A surface that sets carboxylates beside exposed hydrophobic side chains poses a mixed chemical problem: a binder has to cover the nonpolar groups without stripping water from charges it cannot compensate. The site considered here, on an ImmA/IrrE family metallo-endopeptidase from Lachnospiraceae, is of this kind, and the binder is a nanobody. All complexes are modelled and all binding outcomes predicted, not measured.

Target sequence: MMALESSNLEIIKDTVLKLVEKYNTRNPFEIADYLDMIIQKNDLGKYSGYYIEYEGVPCICINSRITDKKYIDIVLAHEVGHGILHKGSECMFFGGTLFNLAKPEKEANIFAAELLISDKIIIENPGLNKEQLASLTGYKEKLFDFKEW

Starting nanobody: EVQLVESGGRLVRTGGSLRLSCAASGFTFSTYGMGWFRQAPGKEREVVAAISSNDTIDFHADFVKGRFTISRDNAKNTVYLQMNSLKPEDTAVYYCAAHNGENLRLRPRRYDYWGQGTQVTVSS

Co-folded model of the target and the binder:
Amino acid sequence: MMALESSNLEIIKDTVLKLVEKYNTRNPFEIADYLDMIIQKNDLGKYSGYYIEYEGVPCICINSRITDKKYIDIVLAHEVGHGILHKGSECMFFGGTLFNLAKPEKEANIFAAELLISDKIIIENPGLNKEQLASLTGYKEKLFDFKEW
Amino acid sequence: EVQLVESGGRLVRTGGSLRLSCAASGFTFSTYGMGWFRQAPGKEREVVAAISSNDTIDFHADFVKGRFTISRDNAKNTVYLQMNSLKPEDTAVYYCAAHNGENLRLRPRRYDYWGQGTQVTVSS
Repeated sequence: MMALESSNLEIIKDTVLKLVEKYNTRNPFEIADYLDMIIQKNDLGKYSGYYIEYEGVPCICINSRITDKKYIDIVLAHEVGHGILHKGSECMFFGGTLFNLAKPEKEANIFAAELLISDKIIIENPGLNKEQLASLTGYKEKLFDFKEW
Repeated sequence: EVQLVESGGRLVRTGGSLRLSCAASGFTFSTYGMGWFRQAPGKEREVVAAISSNDTIDFHADFVKGRFTISRDNAKNTVYLQMNSLKPEDTAVYYCAAHNGENLRLRPRRYDYWGQGTQVTVSS
């Protein structure tokens, strides 16, 4: 009830850490495979991706216009986050991953950041700012805004 | 009777290129996802690349770093692995595998059928 925002952040991080421990991977394609999620690519215009359950089958679609491998990982991790955190939600959302700050989208971005960016990367590079960490990892700098520092 | 027959593995120099082929029979090829896996001595079998049954999405392992490309030709019931810029650490037996379904599958145990493997050796 009180402190639900802080509790939600801790729950999301704990959820990601349990997945990583269980499957021994942070690769979102591998996570999706373990979770039996279908991954498809289609032209989605301006939208980065979406998550949907169709006849009980979890499906992720990534916009086929996206060619950057690191951004594909971010979009996929974000949609996996929806599949885990927002299962059964009526709020299905198409959007630009990382730039939509509605609560479900922010939570999916936090999930993606926690999955793709281990705390070890930050701890082992204490003198690096977000721009330098983005350069080191190849992920968009905006992703680091969702990582707990 | 399902058969997956790999070919094209051989000895090549570092920096060289190789194209592996896998001829499939005994099932409706266009409904199966395909994958290439490799196993070096003393190591577990690992995914190299995978491709969906309808050829709309593929996956390449992080260690590939753009050097390998999976493709399929449903008219010839064949899946390929184009291997460029080969390194000694790519030395392994390469296996073709098939699973029934539209999903990408990356874990070996998700695959129903396996070829005998073809040896790729990359010399210094």

Numbering is sequential along each chain and follows no antibody scheme. At the start, the binder's CDR2 places Ile57 against target Phe29, Ile39 and Lys41, and Phe59 against Phe29. In CDR3, Asn103, Leu104 and Leu106 supply further packing, while Arg105, Arg107 and Arg110 meet the acidic patch formed by target Asp33 and Asp36. Each step mutates the working design, the best variant so far.

## Step 1: G101S and R109E

Predicted binding under G101S and R109E is improved, and both mutations enter the working design. Neither CDR3 position touches the target consistently before or after, so the contacts do not explain the gain.

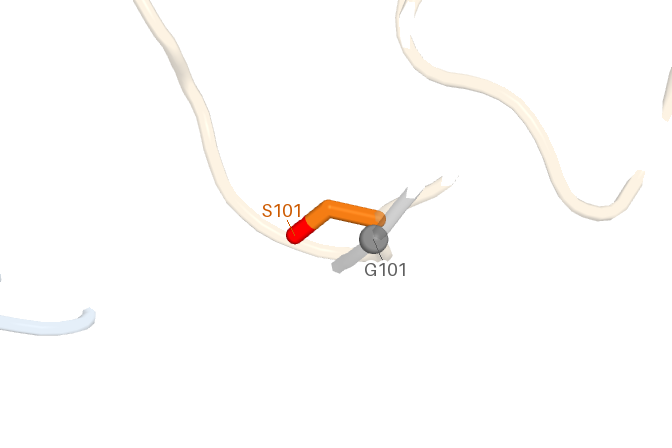
G101S, with the old side chain gray and the new one orange; target residues, blue in the close-ups, are too distant to appear here. The close-ups each come from a single predicted structure, whose polar contacts are dashed; the text counts only contacts that most of the models share.

## Step 2: F59N and R105Y

The F59N/R105Y variant probably binds far less strongly and is set aside. Binder Phe59 lies against target Phe29, and Arg105 forms salt bridges with target Asp33 and Asp36. The variant cannot be placed reliably, plausibly because it gives up aromatic packing and charge pairing together.

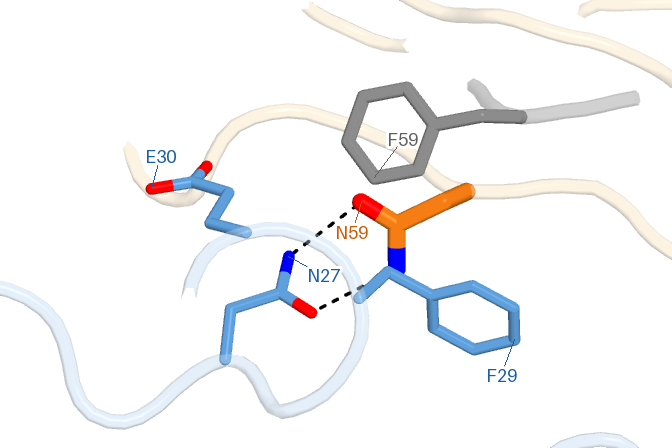
F59N, with target Asn27, Phe29 and Glu30.

## Step 3: L104F and R110S

L104F and R110S leave the modelled hold on the target tighter, and both are kept. Binder Phe104 rests on target Phe29 as leucine did, while Ser110 gives up the salt bridge to target Asp36. Binder Arg105 now packs against Asp36 and hydrogen-bonds to the backbone of target Met37. The Arg110 bridge appears dispensable, although neither mutation can be credited separately.

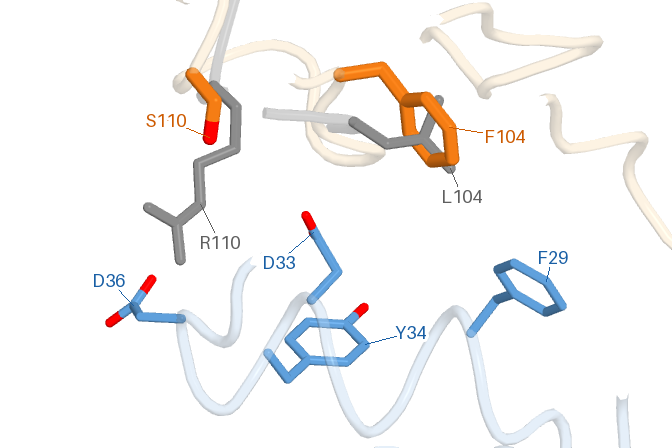
L104F and R110S, with target Phe29, Asp33, Tyr34 and Asp36.

## Step 4: L106D and R107H

Relative to the working design, L106D with R107H sharply lowers predicted affinity and is rejected. Binder Leu106 covers target Phe29, Glu30 and Asp33, while Arg107 pairs with both target aspartates and leans on Tyr34. No dependable pose emerges. Aspartate is probably repelled by this acidic helix, and histidine is short and mostly neutral.

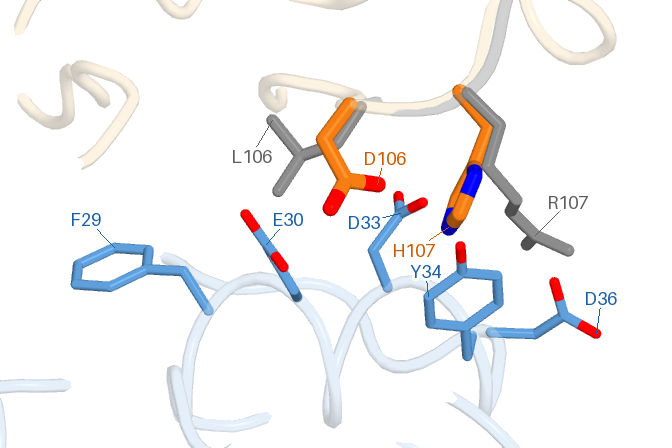
L106D and R107H laid onto the earlier pose, with target Phe29, Glu30, Asp33, Tyr34 and Asp36.

## Step 5: I57M and R105Y

Were the binder to take on I57M and R105Y, the expected result would be a large loss of binding, so neither is kept. The variant's position is uncertain. Methionine preserves the nonpolar character of binder Ile57, whereas tyrosine cannot form Arg105's salt bridge with target Asp33. Suspicion falls on R105Y, shared with step 2.

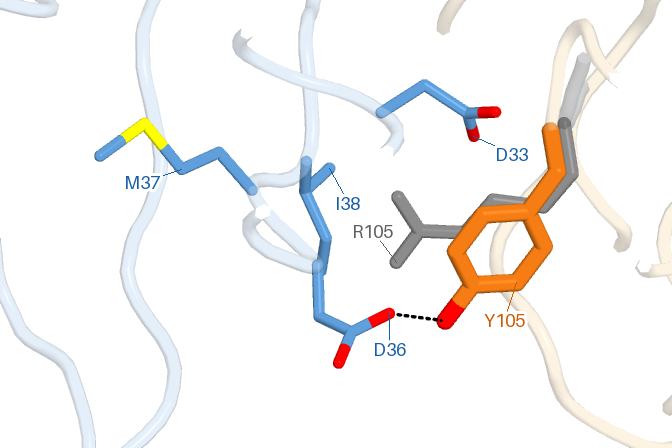
R105Y, with target Asp33, Asp36, Met37 and Ile38.

## Step 6: F104L and R105P

With F104L and R105P, affinity will probably decrease steeply, and the working design stands. The binder adopts a different pose: Leu104 leaves target Phe29 for Phe94 and a backbone hydrogen bond with Met92, while Pro105 only grazes target Glu90 and Cys91. Proline removes the charge facing target Asp33 and restricts the loop backbone, either of which could disfavor the original site.

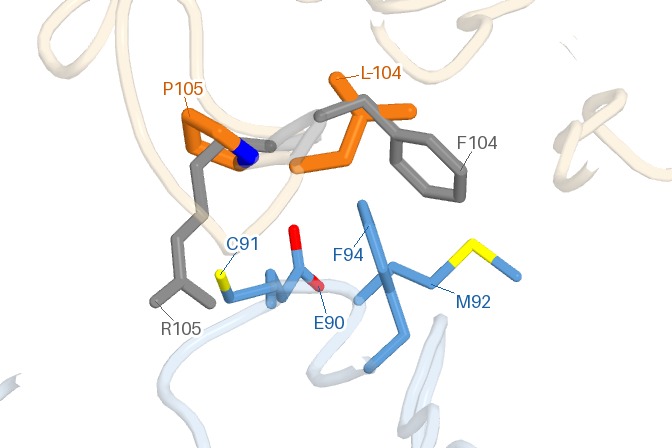
R105P and F104L, with the old binder laid onto the new pose beside target Glu90, Cys91, Met92 and Phe94.

## Step 7: N103R and R105E

Computed binding under N103R and R105E is severely impaired, and both are dropped. Binder Asn103 normally touches target Ile38, but the variant has no trustworthy placement. Glu105 would face target Asp33 and Asp36 with like charge, and an arginine nearby in the loop apparently cannot compensate.

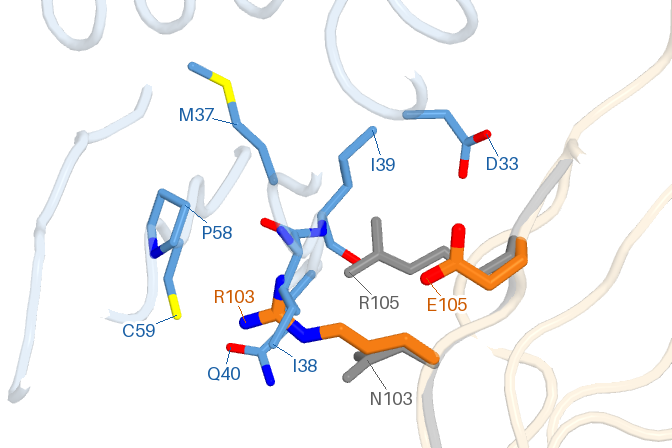
N103R and R105E laid onto the earlier pose, with target residues including Asp33, Met37, Ile38 and Gln40.

## Step 8: D58L and N103W

The D58L/N103W variant is predicted to bind much less strongly and is not retained. Binder Asp58 only brushes target Phe29, and Asn103 sits against target Ile38. Tryptophan may be too bulky there, or leucine may disturb CDR2; without a reliable complex, the cause remains open.

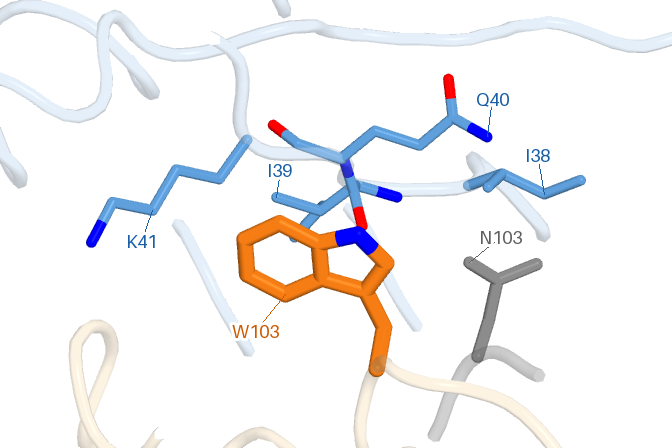
N103W, with target Ile38, Ile39, Gln40 and Lys41.

## Step 9: F104I and L106K

F104I and L106K leave the predicted hold far looser, so the working design is unchanged. Both original binder residues contact target Phe29, and the variant finds no convincing pose. Lysine might seem suited to target Glu30 and Asp33, but this result and step 4 suggest that position 106 needs a nonpolar surface more than a charge of either sign.

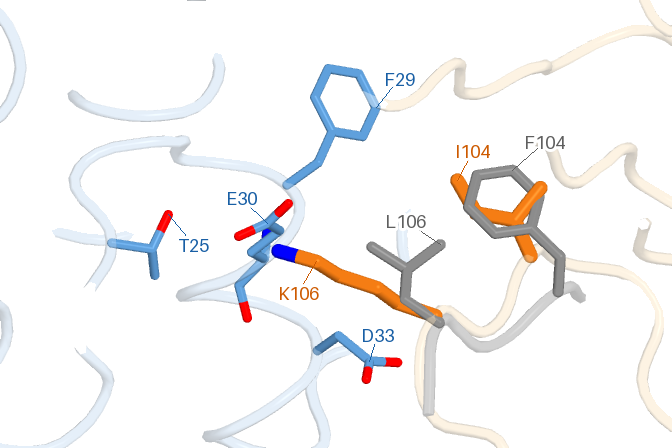
L106K and F104I laid onto the earlier pose, with target Thr25, Phe29, Glu30 and Asp33.

## Step 10: T56G and N103R

Against the working design, T56G with N103R lowers computed affinity and is discarded. Binder position 56 still skims target Lys41, and Arg103 keeps contact with target Ile38. Binder Asp55 gains packing and a hydrogen bond at target Lys41, and Ile57 reaches target Gln40, but Arg105 loses its packing on target Asp36 and its bond to Met37. The CDR2 gains seem not to repay the disturbance in CDR3.

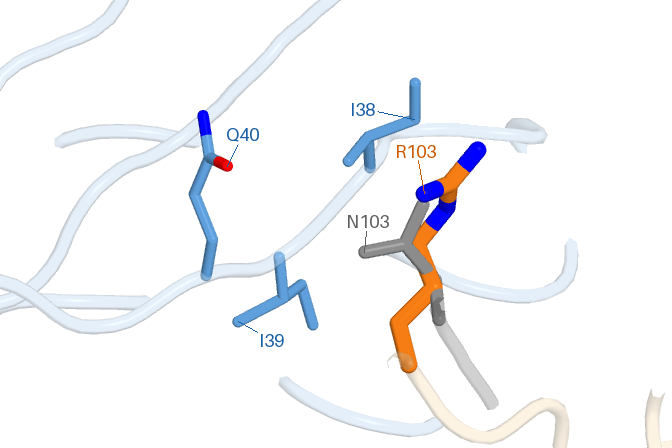
N103R, with target Ile38, Ile39 and Gln40.

## Step 11: F104L and S110I

Taking on F104L and S110I brings a predicted improvement in binding, and both are carried forward. The restored binder Leu104 lies on target Phe29, while Ile110, like serine, makes no lasting contact. Binder Arg105 trades its Asp36 packing and Met37 bond for a salt bridge with target Asp36 and a hydrogen bond to the Asp33 backbone. Binder Arg107 adds packing against Asp33. The benefit may therefore be indirect, arising from better seating of these arginines.

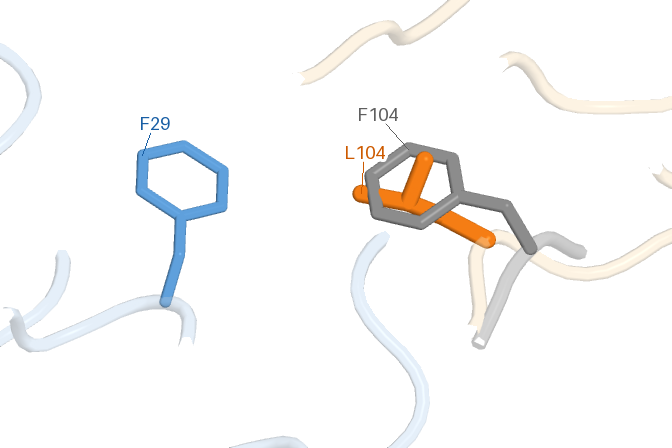
F104L, with target Phe29.

## Step 12: R105S and R107W

In the event of R105S and R107W, affinity is expected to fall sharply, and neither is adopted. Each binder arginine forms salt bridges with target Asp33 and Asp36, and the variant cannot be docked with confidence. Tryptophan could in principle stack on target Tyr34, but neither replacement offers the carboxylates a countercharge.

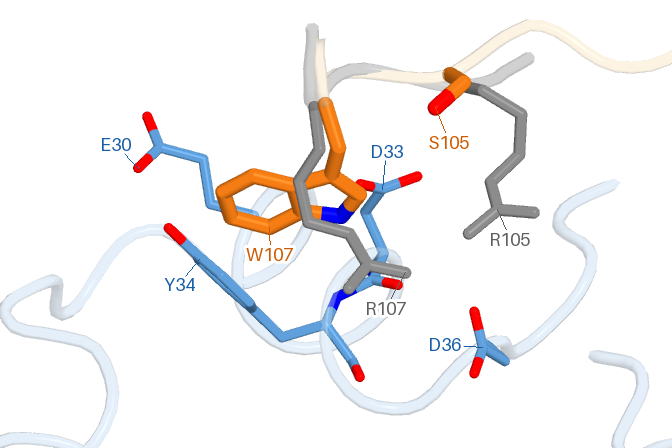
R107W and R105S laid onto the earlier pose, with target Glu30, Asp33, Tyr34 and Asp36.

## Step 13: R105E and R107N

Modelled binding under R105E and R107N is greatly impaired, and the pair is rejected. The same salt bridges become impossible, and no clear binding mode remains. Both replacements are polar, which suggests that hydrogen-bonding capacity is insufficient, particularly when glutamate adds repulsion from the target aspartates.

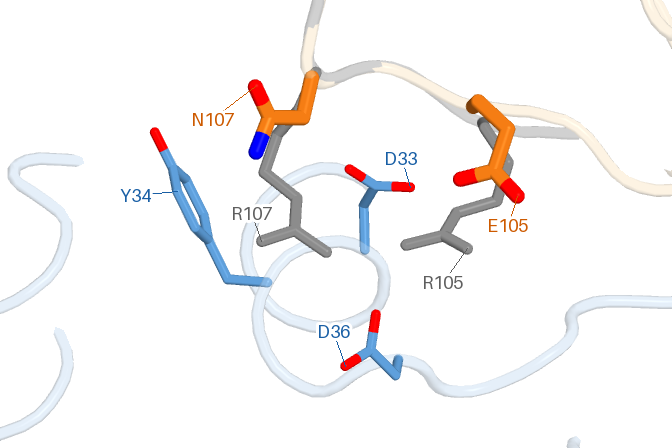
R107N and R105E laid onto the earlier pose, with target Asp33, Tyr34 and Asp36.

## Step 14: I57P and R105Y

The I57P/R105Y variant probably binds far more weakly and is set aside. Its placement is unresolved. Proline may distort CDR2 where binder Ile57 meets target Ile39 and Lys41. However, R105Y has now fared badly with three different partners, pointing to lost charge pairing with the target aspartates as a common cause.

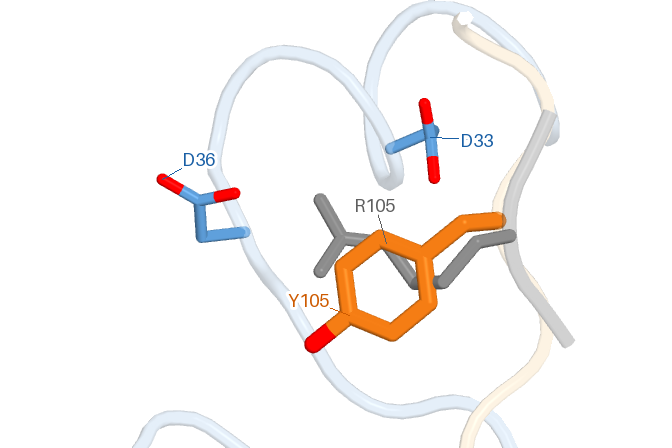
R105Y laid onto the earlier pose, with target Asp33 and Asp36.

## Step 15: F59D and L106H

F59D and L106H leave the computed hold much looser and are not kept. Binder Phe59 and Leu106 both cover target Phe29, and the variant lacks a credible pose. Polar replacements presumably shield that ring poorly, and Asp59 would bring negative charge toward an already acidic helix.

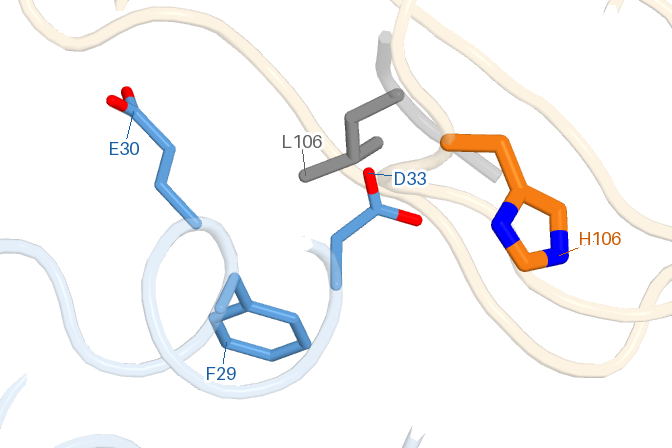
L106H laid onto the earlier pose, with target Phe29, Glu30 and Asp33.

## Step 16: D58S and R107S

With the working design as the baseline, D58S with R107S greatly lowers predicted affinity and is dropped. No reliable complex results. Binder Asp58 has only marginal contact with target Phe29, whereas Arg107 engages target Asp33, Tyr34 and Asp36. Losing the arginine's reach and charge is the likelier cause, although Asp58 also changes in step 8 and may matter structurally.

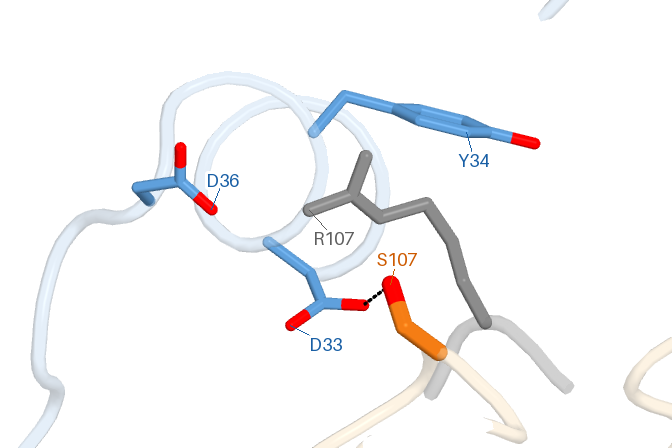
R107S, with target Asp33, Tyr34 and Asp36.

## Final design and site preferences

The best design is that of step 11, predicted to bind far better than the start. Its net mutations are G101S, R109E and R110I, none of which contacts the target steadily.

Final nanobody: EVQLVESGGRLVRTGGSLRLSCAASGFTFSTYGMGWFRQAPGKEREVVAAISSNDTIDFHADFVKGRFTISRDNAKNTVYLQMNSLKPEDTAVYYCAAHNSENLRLRPEIYDYWGQGTQVTVSS

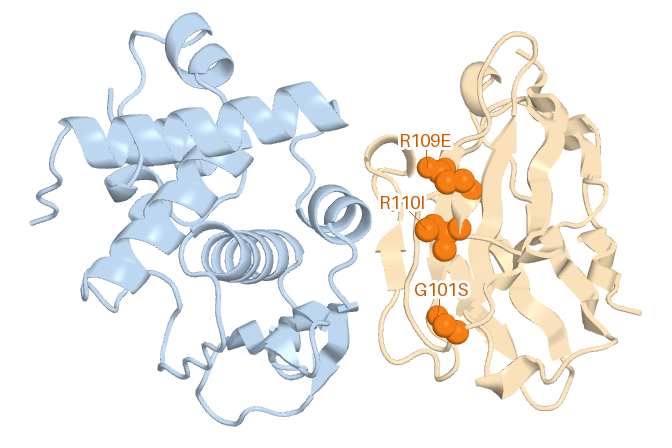
The final complex, with the target pale blue, the binder pale orange and side chains that differ from the start as orange spheres.

The final interface is modelled with confidence. It includes a framework hydrogen bond from binder Asp62 to target Asn27, although that aspartate also lies near the like charge of target Glu30.

Because every step pairs mutations, preferences at single positions are inferences. The predictions favor arginine at binder positions 105 and 107, pairing with target Asp33 and Asp36, and leucine between them at 106. They favor hydrophobic cover of target Phe29 by binder Leu106, Phe59 and position 104, where leucine or phenylalanine is accommodated. Along the target strand, they favor keeping binder Ile57 against Ile39 and Lys41, and the compact Asn103 against Ile38. They disfavor neutral or acidic replacements for the central arginines, polar or charged residues at 59 and 106, and bulky ones at 103.